Researcher: The target is a DUF3368 domain-containing protein from a Bacillota bacterium.

Target sequence: MTDRLANHYFDADILLNFFRIHQEKIIIGLINNRFITEQVYKEFLSLCKYRMGAEVGNRLTFLVEDGRYKLVNKNNFSISEYLYYQSLLDPQIGRKAIGKGEASIITMVKFRKGIIVSSNFADVADYAQQLGLAHIGTIDILKMAFQKGLITSEQALRIHSMMIKIGAKLPPLIL

Starting binder: MSFEEMFEEVVKNMLELVILEVRIAEKKGFSPEEIAEVVRHTIRKFIKDFEEYMEEYEEEERRRRRRR

This is the structural model for those sequences.
Amino acid sequence: MTDRLANHYFDADILLNFFRIHQEKIIIGLINNRFITEQVYKEFLSLCKYRMGAEVGNRLTFLVEDGRYKLVNKNNFSISEYLYYQSLLDPQIGRKAIGKGEASIITMVKFRKGIIVSSNFADVADYAQQLGLAHIGTIDILKMAFQKGLITSEQALRIHSMMIKIGAKLPPLIL
Amino acid sequence: MSFEEMFEEVVKNMLELVILEVRIAEKKGFSPEEIAEVVRHTIRKFIKDFEEYMEEYEEEERRRRRRR
């Protein structure tokens, strides 16, 4: 279960899962302190431009400009945050590189506390496990929205099915 | 924040990162020789990034003074 008052840092993949099917209102109804790093924001807009068209990206931009998501600018990183972020970008011996979005989220949660919100956790799992960082994914959001009465069980299952149909790799939803 | 406090924080951050990378490498079954290389790589990269940060900070200070 997530603390609704905690800072939540969203990865691009989980935003796409909800935005592509016009279900982003579920996130707003469930989570109060929503943060997006500029790296994730740029990644989301790039993915929308090449794959889905500008409309999906424009909806996130509107929400950011309206203050529904707080944008974290890299220029406001402390020296410790900057150095940590830069270290994560360089691939360690025997491991693949993590992306700028993922590195920025790990850094923010490590230093500023909060919860990682991402659908594909595999690339950050080693860091999150060793640092003790909290994480929730798409399935967790759907379960929480159902438990809170924001959506019915039928709606949650339909949303899950629609996400899979458009290519999301999700585990079974068990309510 | 004083320079002394900043450098203390930077050194602590570097050590924490080194420990993190070692723990991940140990979990993945790296040999002691491979772990020594992970330590060296992590420290070298961190110092390089710190030096680059300080160079950019000094250059921005010069630019601000010229605009005055």
């Amino acid at each position: 279960m997530t603390d609704r008052l905690a800072n939540h840092y969203f990865d691009a993949d989980i935003l796409l899962n909800f935005f592509r099917i016009h279900q982003e209102k579920i996130i707003i109804g469930l989570i109060n302190n929503r943060f997006i790093t500029e790296q994730v924001y740029k990644e989301f807009l790039s993915l929308c431009k090449y794959r889905m068209g500008a409309e999906v990206g424009n909806r996130l931009t509107f929400l950011v400009e309206d203050g529904r998501y707080k944008l974290v600018n890299k220029n406001n990183f402390s020296i410790s945050e900057y150095l940590y972020y830069q270290s994560l970008l360089d691939p360690q011996i025997g491991r693949k590189a993590i992306g700028k979005g993922e590195a920025s989220i790990i850094t923010m949660v490590k230093f500023r506390k909060g919860i990682i919100v991402s659908s594909n956790f595999a690339d950050v799992a080693d860091y999150a496990q060793q640092l003790g960082l909290a994480h929730i994914g798409t399935i967790d959001i759907l379960k929480m929205a159902f438990q809170k009465g924001l959506i019915t069980s039928e709606q949650a299952l339909r949303i899950h099915s629609m996400m899979i149909k458009i290519g999301a790799k999700l585990p079974p939803l068990i309510l | 924040m004083s320079f002394e406090e900043m450098f203390e924080e930077v050194v602590k951050n570097m050590l924490e990162l080194v420990i993190l990378e070692v723990r991940i490498a140990e979990k993945k079954g790296f040999s002691p020789e491979e772990i020594a290389e992970v330590v060296r790589h992590t420290i070298r990269k961190f110092i390089k990034d710190f030096e680059e940060y300080m160079e950019e900070y000094e250059e921005e200070e010069r630019r601000r003074r010229r605009r005055r």

Modeller: Every structure and outcome here is a computed prediction, with nothing measured at the bench.

Researcher: The first round changes the binder from E to G at position 21 and Y to L at position 53. What happens?

Modeller: Computed binding goes down sharply, and the variant has no reliable placement. In the parent, E21 on helix 1 forms a salt bridge with target R95, hydrogen bonds to target Y127 and touches target Q92. Binder Y53, on helix 2, rests on the target's I79 and Y82. Glycine removes the charge and may loosen the helix, while leucine offers less surface, so either could be responsible.

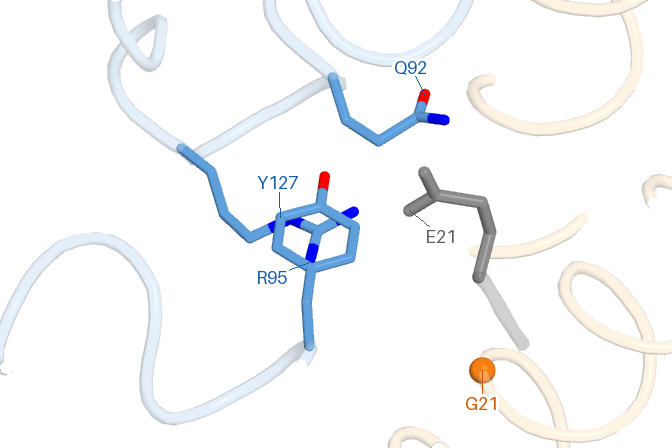
E to G at position 21, overlaid on the parent's pose, with the old side chain gray, the new orange, and target Q92, R95 and Y127 blue. These views use one predicted model apiece and draw its polar contacts as dashes; some don't hold up in repeat predictions, and the text doesn't count them.

Researcher: What about F to Y at position 46?

Modeller: That gives a better predicted binder, which becomes the parent. Both rings lie against target L83 from helix 2. Tyrosine's hydroxyl may suit partly polar surroundings, but the unchanged contact doesn't explain the gain.

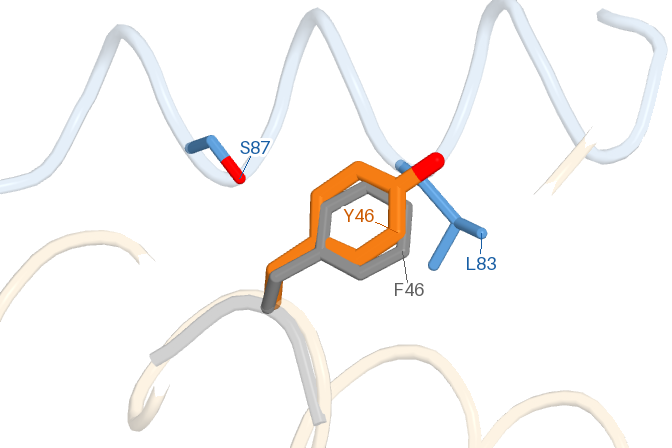
F to Y at position 46, with target L83 and S87.

Researcher: And V to Y at position 10?

Modeller: It is predicted to weaken binding greatly. Valine on helix 1 fits against target I79 and L83, whereas tyrosine keeps only L83. Binder M6 and E9 also lose their packing on target I79 and S80, and binder H41 loses its hydrogen bond to the backbone of target P91. The ring is probably too bulky for this hydrophobic patch.

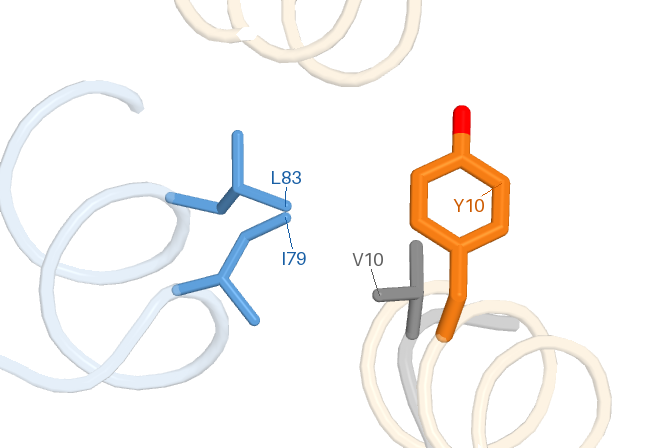
V to Y at position 10, with target I79 and L83.

Researcher: How does I to W at position 24 fare?

Modeller: It is inferior by the score. Isoleucine on helix 1 contacts target D126 and Y127, while tryptophan lies on target Q92, G94 and R95 instead. Some contacts appear elsewhere, but binder K27 loses its hydrogen bond to target Q129, and binder K28 its salt bridge to target D126. The large ring seems to shift this end of the interface.

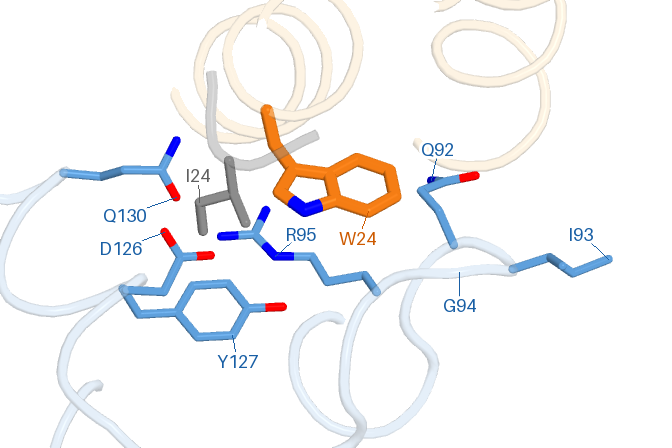
I to W at position 24, with target Q92, G94, R95, D126 and Y127 among the residues drawn.

Researcher: What does L to I at position 17 do?

Modeller: Computed binding goes down, although both residues reach target Y84 and S87 from helix 1. Binder E21 leaves target Q92, and binder H41 trades its bond to target P91 for packing on that glutamine. Isoleucine branches closer to the backbone and may fit less comfortably, though its own contacts don't show why.

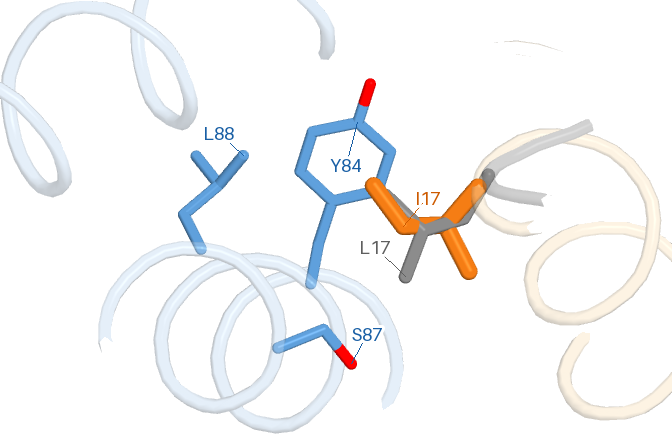
L to I at position 17, with target Y84, S87 and L88.

Researcher: This round pairs H to R at position 41 with F to L at position 50. What is the result?

Modeller: Predicted binding is about the same, so the parent stays. Both positions are on helix 2. Arginine keeps histidine's hydrogen bond to the backbone of target P91 and touches target I93 instead of D90. Leucine retains phenylalanine's contact with target L83 but misses target I79. The swaps could each be neutral or could offset one another.

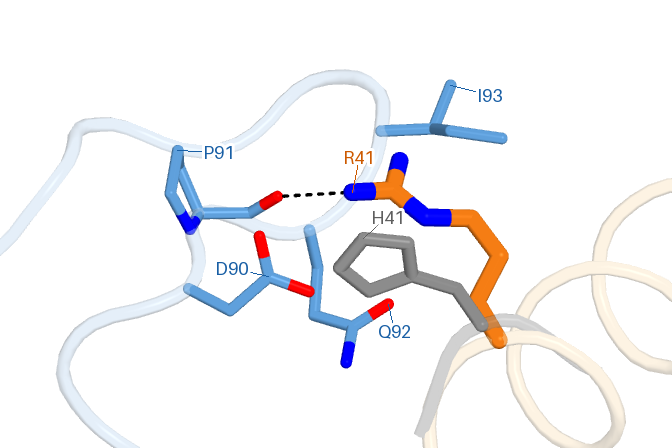
H to R at position 41, with target D90, P91, Q92 and I93.

Researcher: And R to K at position 23?

Modeller: The designs are roughly level by the score, and arginine remains. It only grazes target Q130 from helix 1, while lysine sits against that residue more fully. Both are long and positively charged, and the extra contact apparently adds little.

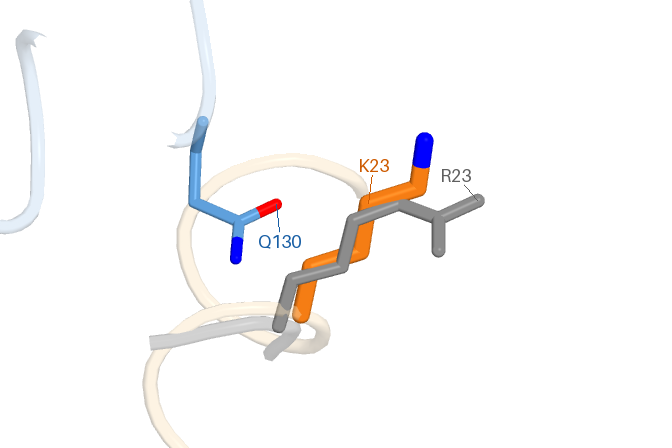
R to K at position 23, with target Q130.

Researcher: What follows from M to N at position 6?

Modeller: The variant is a poorer predicted binder. Methionine, early in helix 1, leans on target I79, whereas asparagine makes no lasting contact. Binder E9 also loses its hydrogen bond and packing with target S80. A short polar side chain is probably a poor partner for the target's oily isoleucine.

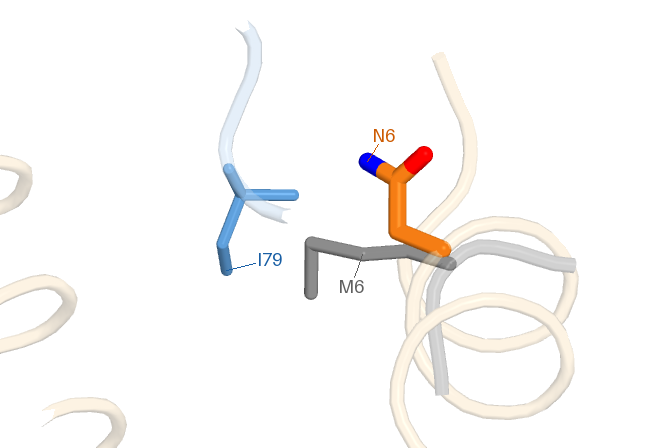
M to N at position 6, with target I79.

Researcher: How about L to F at position 17 together with K to H at position 28?

Modeller: This pair is predicted to strengthen binding, and both helix 1 swaps carry forward. Phenylalanine keeps leucine's contacts with target Y84 and S87 and extends to target L88. Histidine hydrogen bonds to target D126, replacing lysine's salt bridge there and giving up its contact with target R95. Binder H41 loses its bond to target P91, and binder D49 its packing on target Q86. Broader hydrophobic coverage is a plausible benefit, but neither swap is tested alone.

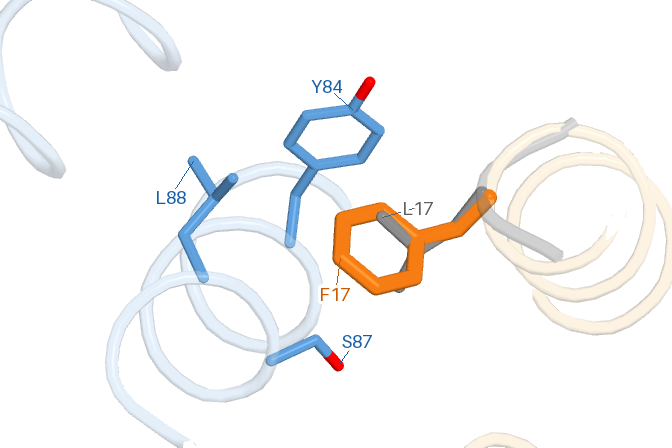
L to F at position 17, with target Y84, S87 and L88.

Researcher: And F to G at position 17 with L to R at position 20?

Modeller: The result is far inferior by the score, with no trustworthy bound arrangement. In the parent, F17 covers target Y84, S87 and L88, and L20, a turn further along, nestles against target Y127, Q130 and L131. Glycine strips away the ring, and arginine brings charge to a largely nonpolar spot. Either or both could undo the central packing.

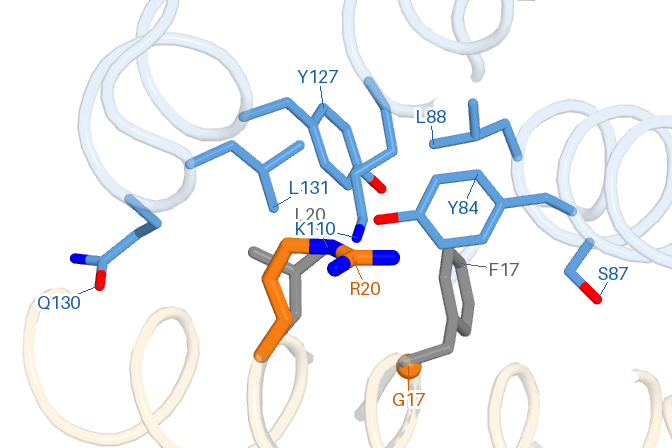
F to G at position 17 and L to R at position 20, overlaid on the parent's pose, with target Y84, S87, L88, K110, Y127, Q130 and L131.

Researcher: What happens with K to R at position 45?

Modeller: Computed binding hardly moves, so lysine stays. From helix 2, either side chain lies against target D90, and both offer length and a positive charge beside that acidic loop residue.

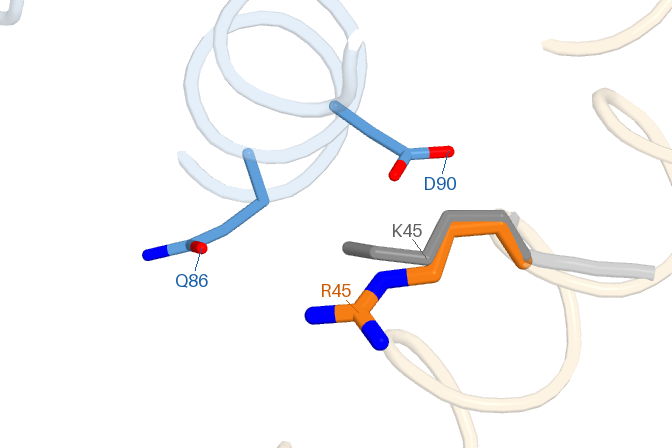
K to R at position 45, with target Q86 and D90.

Researcher: And R to K at position 65?

Modeller: It is an equivalent predicted binder, and the parent is kept. Neither residue holds a steady contact with the target from this far end of helix 2, which probably explains the indifference.

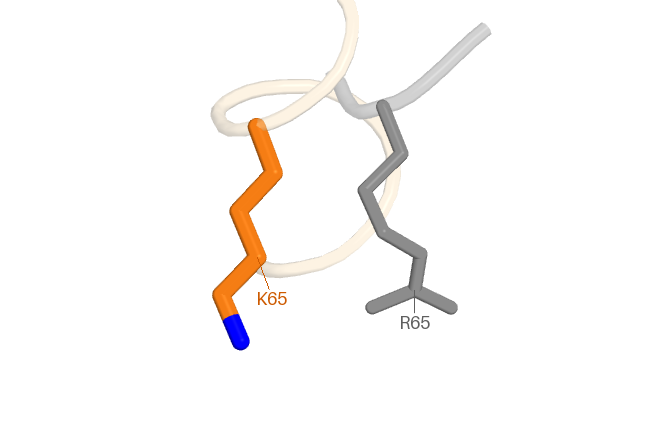
R to K at position 65, with no target residue near enough to draw.

Researcher: How does I to M at position 24 compare?

Modeller: This swap is predicted to weaken binding. Methionine still meets target D126 and Y127 but lacks the contact with target R95 that isoleucine makes in the current parent. Binder E21 and E37 lose packing on target Y127 and I93, and binder K27 its bond to target Q129. Taken with the tryptophan result, this suggests that isoleucine's compact shape keeps its neighbours in position.

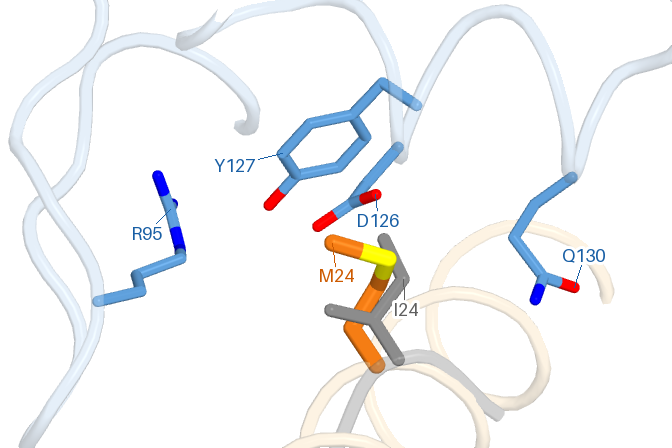
I to M at position 24, with target R95, D126, Y127 and Q130.

Researcher: What about K to S at position 45?

Modeller: It makes a much poorer predicted binder, whose position on the target is uncertain. Lysine lies along target D90, and serine has neither its reach nor its charge. Since arginine is tolerated, one or both of those properties probably matter.

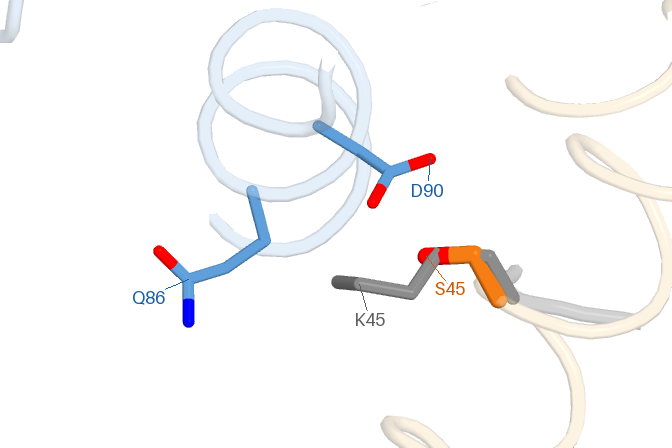
K to S at position 45, overlaid on the parent's pose, with target Q86 and D90.

Researcher: And D to N at position 49?

Modeller: Computed binding goes up, and the swap is kept. Aspartate on helix 2 merely brushes target L83, Q86 and S87, whereas asparagine settles against Q86 and hydrogen bonds to S87. Binder K45 gains a bond to that serine's backbone, and binder H41 moves from target D90 to P91 and I93. The neutral amide can donate hydrogen bonds and may be easier to bury than a charged group.

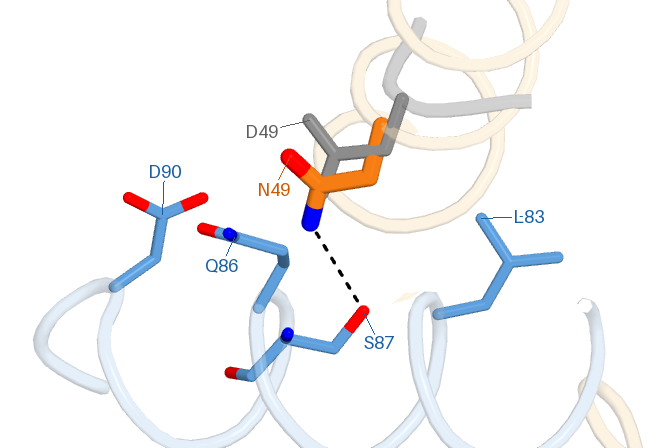
D to N at position 49, with target L83, Q86, S87 and D90.

Researcher: Which design is best overall?

Modeller: The one combining F to Y at position 46, L to F at position 17, K to H at position 28 and D to N at position 49. It is far superior to the start by the score, and its interface is predicted with confidence.

Final binder: MSFEEMFEEVVKNMLEFVILEVRIAEKHGFSPEEIAEVVRHTIRKYIKNFEEYMEEYEEEERRRRRRR

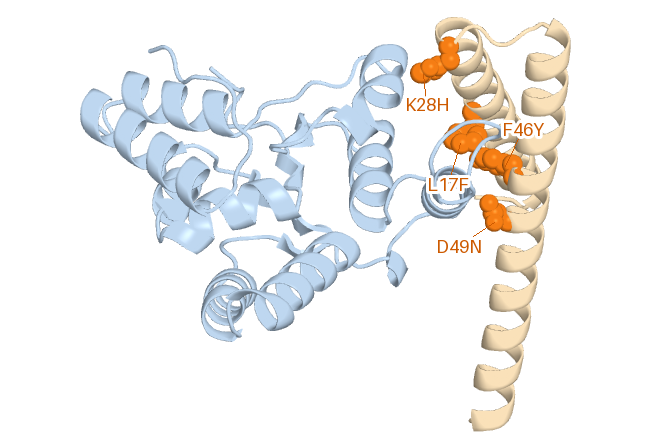
The final complex, with the target pale blue, the binder pale orange and side chains that differ from the start as orange spheres.

Researcher: What does this target want from a binder?

Modeller: The predictions favor a well-fitted hydrophobic stripe along helix 1. Binder M6 and a small V10 cover the target's I79 and L83 patch. Binder F17, adopted alongside H28, reaches target Y84 and L88, while binder L20 and a compact I24 meet target Y127. From helix 2, tyrosine is preferred to phenylalanine at position 46, against target L83.

Around that core, they favor a long positive residue at position 45 beside target D90 and a neutral amide at 49 for target S87. An acid at 21 facing target R95 looks worth keeping, as does the ring at 53, though these are only changed together.

They argue against a bulky ring at 10, tryptophan or methionine at 24, isoleucine at 17, and short polar residues at 6 or 45. Glycine at 17 or 21 and arginine at 20 also look risky, on the evidence of paired swaps.